# A minibinder against a Streptomyces DUF2690 protein

The target was a DUF2690 domain-containing protein from Streptomyces, possibly just one domain of it. Its site combined helices and loops bearing aspartates, prolines and other hydrophobic side chains with a neighboring patch of arginine, histidine and tyrosine.

Target sequence: MAAVAAAVVIAALSVRGPGTGQPTSLASPGLDPAPGCQGKACDGKDPDHMFCGLPGRVDSLGPQHRTGTGASVEFRYSKECAAAWGRIWHSKVGDAIEVSAPGDRPRRVVIRDTADTGVYRFTPMVGGPDRTNLRLCFIPAGGTGRECFDS

Starting binder, 66 residues: MFRFTEEDYDILNNPSPEEVKNGSYYKPYKKIYEKYKKKGKLKEFFKSLSIQHRYLLKKYLKLLKQ

Predicted structure:
């Protein structure tokens, strides 16, 4: 684990109030880590380590999908990172998801630990995609019964 | 073995645009924090959070000390 989240880019000069009714000095976004990458530079990078999924930076791209084995999967898209990824929960050990853009290698996460079956897991990012032209595939443990969804 | 409940997933899911705008998305984190504090499972809970959710929870706890 990269304990050095100190790669936080201090953007104090670019930070303005957080837009809440609470005192802005107490909730100032000036201490939020800057996005760690943008566009194609995000290719293959972890959206969590890059802080692409903070509130206000990420949204669901389309609906959540419930797979035939009971897993939940969805596309995520960050405007600030200009990147997409997949999110899975309710998984089983051996399950995987992949997100891909045409012509690019799929970005994949495999659930390898029972501890991971009870939490969210993320694929690495597809950087700079056409968000209307992405595919998310779920591969259940054992490899049969692949289910794919288009963005 | 630690597993998020459906309620946990609902709270950790994408906050609404209004919650982001007004900063209120911190309030549901109090509920989860207190739940796992009472159960003596804070270590497992924090370990199970994403880096971003851990960051958000720390920010919330810092706000509580003000």

All structures and outcomes here came from computation, and no affinity was measured. Each round mutated the best design so far and was judged against it.

## The N-terminal loop and helix 5

Round 1 tried F4L/K59L. The binder's Phe4 had a backbone hydrogen bond to target Gly118 and rested on Val119, while Lys59, in helix 5, formed a salt bridge with target Asp32. Computed binding fell sharply. No reliable complex emerged; leucine cannot form that salt bridge, but either mutation could have been responsible.

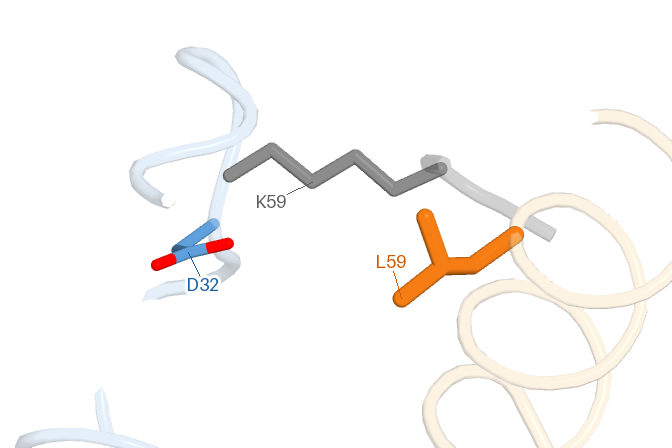
K59L beside target Asp32, with the old side chain gray, the new one orange and target residues blue. In every panel, a dashed line is a polar contact in that particular model; the text follows the consensus of the predictions, so the two can differ.

Round 2 combined R3F/L42V/I51K/Q52K. Binder Arg3 hydrogen-bonded to target Thr117, and Leu42 had no lasting contact. Binder Ile51 and Gln52 both touched target Asp48 and Phe51, with Gln52 also bonding to the target backbone from Cys52 to Leu54. The model found this variant far less likely to bind and could not place it reliably. Lysine at position 52 may have been unable to replace those backbone bonds.

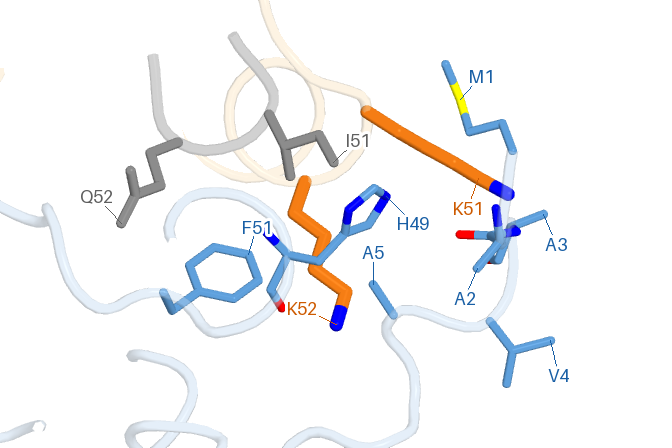
I51K/Q52K, overlaid on the earlier pose, near target His49 and Phe51.

Round 3 made Q52E alone, at the glutamine that bonded to both Asp48 and that stretch of target backbone. Computed binding went up, and the mutation was kept. Glu52 retained the packing and backbone bonds, but traded a hydrogen bond to Asp48 for a nearby like charge. A carboxylate is a strong acceptor for backbone NH groups, which may have outweighed the repulsion.

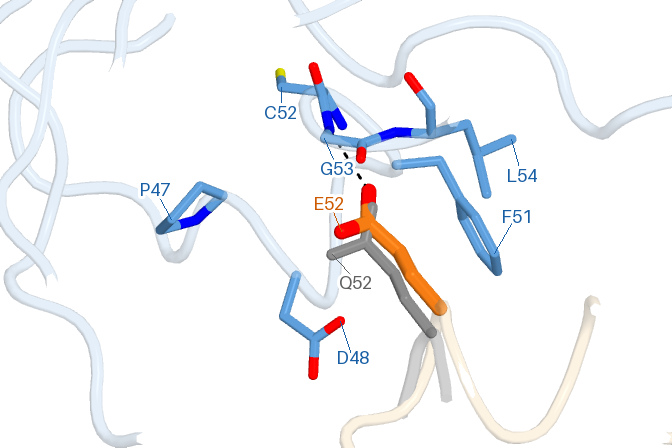
Q52E among target Asp48, Phe51, Cys52, Gly53 and Leu54.

Round 4 paired F4L/I51H, replacing the phenylalanine on target Gly118 and Val119 and the isoleucine against target Asp48, His49 and Phe51. The pair was expected to enhance affinity greatly, and both were carried forward. Binder His51 kept the isoleucine's contacts, whereas Leu4 made no lasting ones. The binder shifted: Arg3 left target Thr117 and Gly118, Asp10 and Asn13 engaged target Tyr120, and Asn14 bonded to target Arg87. This repositioning may explain the gain, though neither mutation could be credited alone. The tolerance of Leu4 here cast suspicion on K59L in round 1.

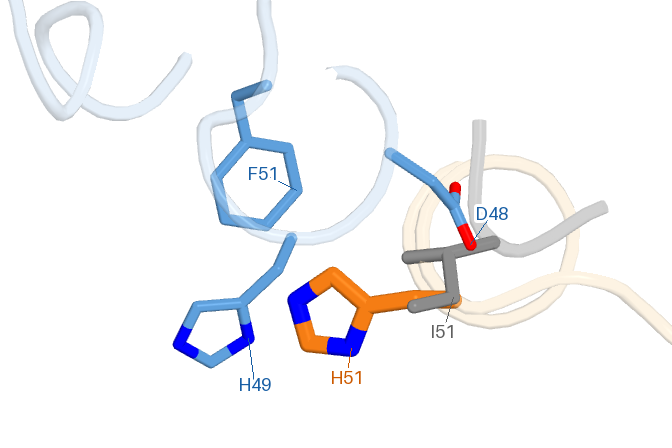
I51H beside target Asp48, His49 and Phe51.

## The middle of helix 5

Round 5 introduced M1F/N22H/L56F/K59I. Binder Met1 lay on target Ala115, Asn22 had no regular partner, Leu56 packed against target Leu54 and Pro55, and Lys59 held target Asp32 and the Ser28 backbone. Computed binding dropped steeply. With no trustworthy pose, crowding at position 56 and loss of the salt bridge both remained possible causes.

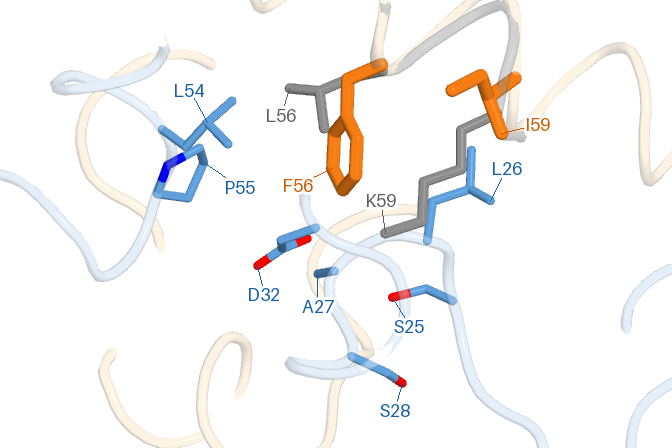
L56F/K59I near target Ser28, Asp32, Leu54 and Pro55.

Round 6 tested Y55F/L56F. Binder Tyr55 hydrogen-bonded to target Asp32 and lay against Pro33, Phe51 and Leu54, beside the Leu56 contact with target Leu54 and Pro55. By the model, binding became much less likely, and the arrangement was uncertain. Either the missing hydroxyl or the bulkier residue at 56 might have mattered.

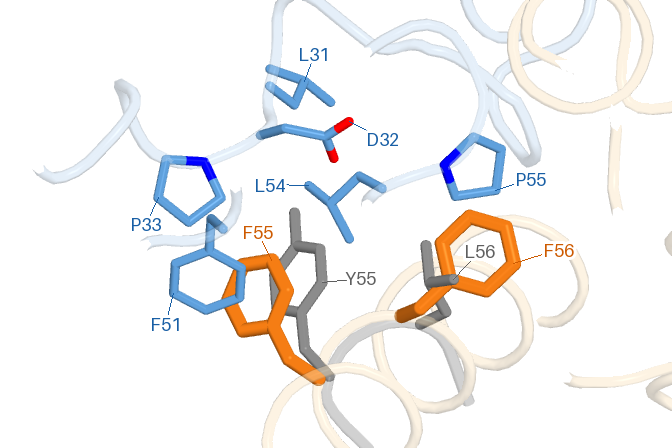
Y55F/L56F, overlaid on the earlier pose, with target Asp32, Phe51, Leu54 and Pro55.

## Helix 1 and the periphery

Round 7 brought E6R/L42V/S48K/L64Q. Binder Glu6 hydrogen-bonded to target His90; the other three had no persistent target contact. Computed binding rose, and all four were retained. Arg6 now packed against His90, binder Asp10 gained a hydrogen bond to that histidine, and binder Tyr26 bonded to the backbone of target Leu26. Removing the glutamate may have freed His90 for Asp10, although the other three mutations, still out of contact, could have contributed indirectly.

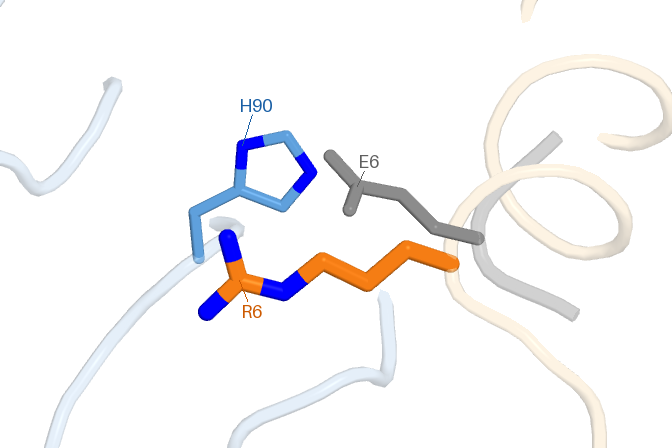
E6R beside target His90.

Round 8 made Y29K in binder helix 3, where the tyrosine had no stable contact with the target. This was expected to reduce affinity substantially. Lys29 had none either, but the binder moved, losing Arg3's contact with target Ala115 and Asp10's bond to target His90. The aromatic ring may have supported the binder's own fold.

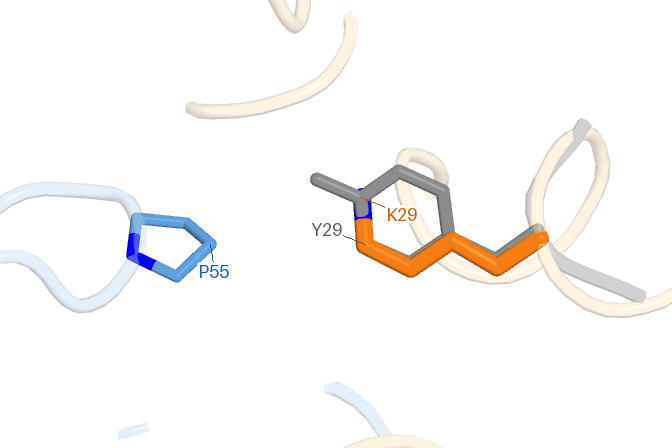
Y29K with target Pro55.

## The contacts around target Tyr120 and Asp48

Round 9 tried N14F/E52Q. Binder Asn14 hydrogen-bonded to target Arg87 and Tyr120, and Glu52 gripped the target backbone near Asp48. Computed binding went down markedly. Gln52 kept the backbone bonds and regained its bond to Asp48, while Phe14 merely packed on Tyr120. Binder Tyr9 lost that tyrosine, and Asp10 lost its bonds to both it and His90. Disruption of this polar network probably added to the cost of undoing round 3.

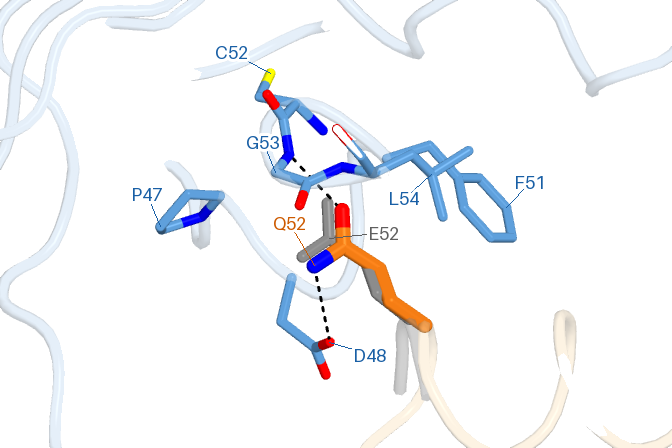
E52Q among target Asp48, Phe51, Cys52, Gly53 and Leu54.

Round 10 combined N13L/H51Y. Binder Asn13 touched target Tyr120 and bonded through its backbone to Arg87; His51 sat against target Asp48, His49 and Phe51. The variant was far less likely to bind, by the model, which gave no dependable pose. Both contacts may have been sensitive to side-chain shape.

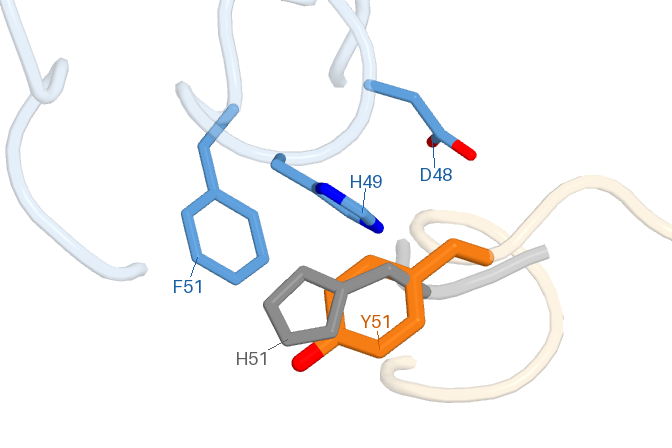
H51Y beside target Asp48, His49 and Phe51.

## Helices 2, 3 and 5 around target Leu54 and Pro55

Round 11 made Y25L/Y26F/K48G/E52R. Binder Tyr25 lay on target Pro55, Tyr26 met target Leu26 and Ala27, Lys48 had no steady partner, and Glu52 held the target's Cys52–Leu54 backbone. A large fall in computed binding followed, with no convincing complex. Arginine's side chain cannot accept hydrogen bonds as glutamate's does, one plausible cause among several.

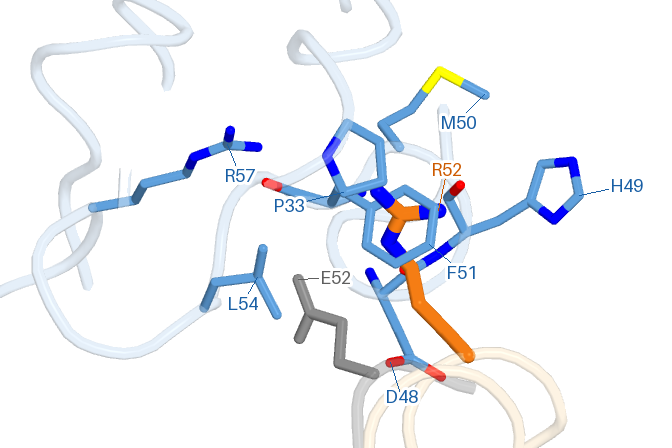
E52R, overlaid on the earlier pose, near target Asp48, Phe51 and Leu54.

Round 12 paired E52F/L56E, changing the backbone-bonding glutamate and the leucine on target Leu54 and Pro55. These were expected to reduce affinity greatly. The contacts could not be resolved, but the exchange plausibly mismatched both sites, offering a nonpolar ring to backbone polar groups and a charge to a hydrophobic surface.

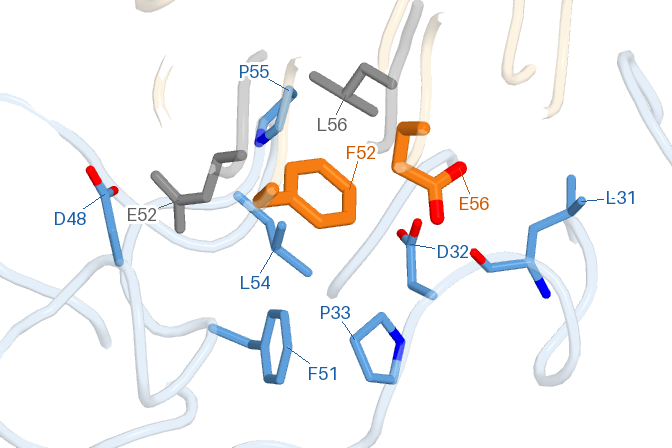
E52F/L56E with target Asp48, Phe51, Leu54 and Pro55.

Round 13 tested Y55F alone, removing the hydroxyl that bonded to target Asp32. Computed binding stayed about level, and Tyr55 was retained. Phe55 still packed on target Asp32, Pro33 and Phe51, though not Leu54. Binder Lys59 and Leu63 gained contact with target Leu31, while Tyr26 lost its backbone bond to the target. The hydroxyl thus seemed dispensable, pointing to L56F as the likelier problem in round 6, albeit in an earlier design.

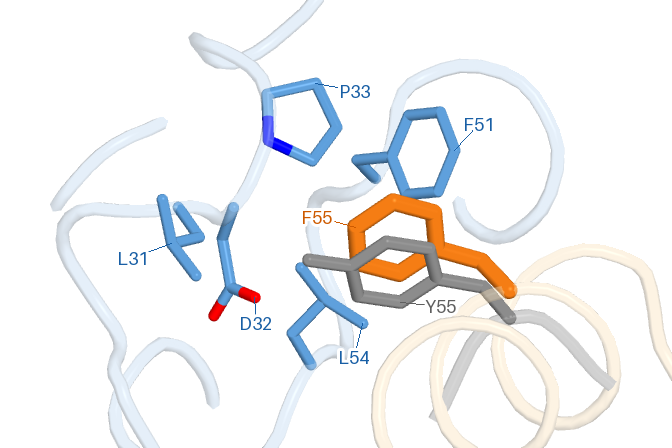
Y55F among target Leu31, Asp32, Pro33, Phe51 and Leu54.

Round 14 introduced V20R/K48R/L56K/L63E. Binder Val20 and Leu56 both touched target Pro55, Leu63 touched target Leu26, and Lys48 made no lasting contact. The model rated binding far less likely and settled on no credible pose. Putting charges at three hydrophobic contacts probably made them costly to bury.

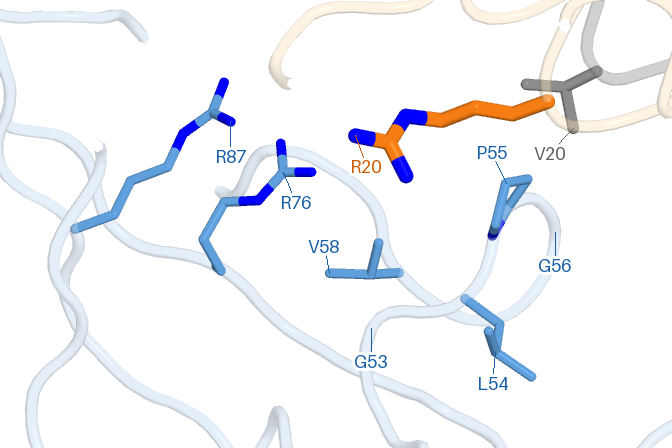
V20R, overlaid on the earlier pose, near target Pro55, Arg76 and Arg87.

Round 15 tried N14V/Y55H/L56F/L63Q. Binder Asn14 bonded to target Arg87 and Tyr120, while Tyr55, Leu56 and Leu63 covered target Phe51, Pro55 and Leu26, respectively. Computed binding declined heavily, leaving the pose in doubt. Valine could not supply asparagine's side-chain bonds, and the suspect L56F had returned, but the causes were inseparable.

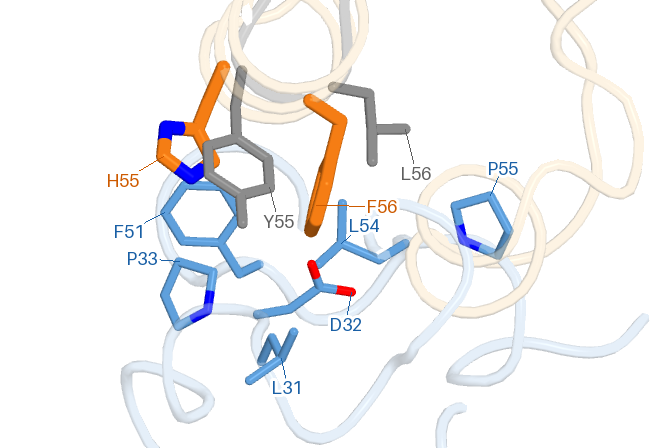
Y55H/L56F, overlaid on the earlier pose, with target Asp32, Phe51, Leu54 and Pro55.

Round 16 combined Y9I/N14F/L56R/K59L. Binder Tyr9 packed along target Gly118 to Tyr120, Asn14 bonded to target Arg87 and Tyr120, Leu56 covered target Leu54 and Pro55, and Lys59 paired with target Asp32. Affinity was expected to be much lower. No reliable complex formed in the model, perhaps because both ends of the interface were disturbed together.

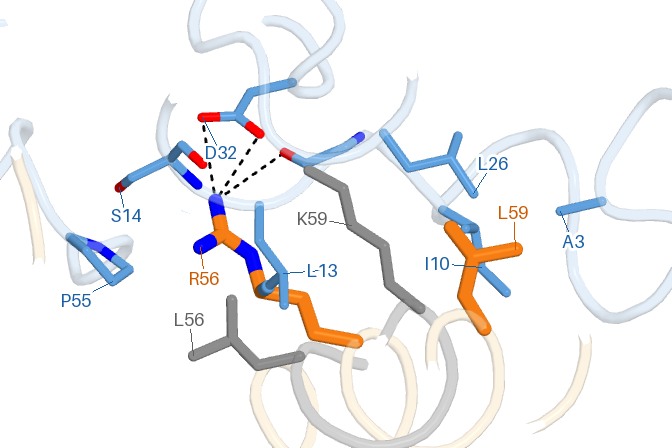
L56R/K59L near target Leu26, Asp32 and Pro55.

## What the target wanted

The best design overall came from round 7 and carried F4L/E6R/L42V/S48K/I51H/Q52E/L64Q. Its interface was confidently modelled, and its computed binding was far above that of the start.

Final binder: MFRLTREDYDILNNPSPEEVKNGSYYKPYKKIYEKYKKKGKVKEFFKKLSHEHRYLLKKYLKLQKQ

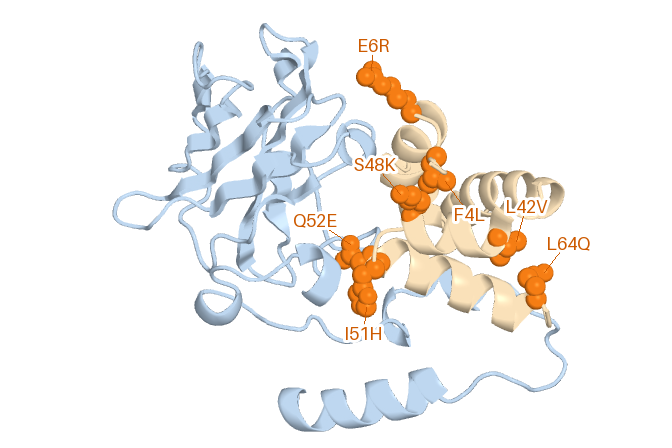
The whole final complex, with the target pale blue, the binder pale orange and side chains differing from the start as orange spheres.

In binder helix 5, the predictions favored glutamate at 52 against the target's Cys52–Leu54 backbone, an aromatic ring at 55, leucine at 56 on target Leu54 and Pro55, and lysine at 59 opposite target Asp32. His51, with Leu4, accompanied the largest gain. At the other end, they favored binder Tyr9 for packing and Asp10, Asn13 and Asn14 as polar partners for target Arg87, His90 and Tyr120, with Arg6 alongside. Binder Val20, Tyr25, Tyr26 and Leu63 covered target Pro55 and Leu26.

The predictions argued against charges on these hydrophobic contacts, nonpolar residues at binder positions 14 and 59, and basic or aromatic residues at 52, although those lessons came from combined mutations. They also disfavored replacing binder Tyr29 with lysine, even though it made no steady contact with the target.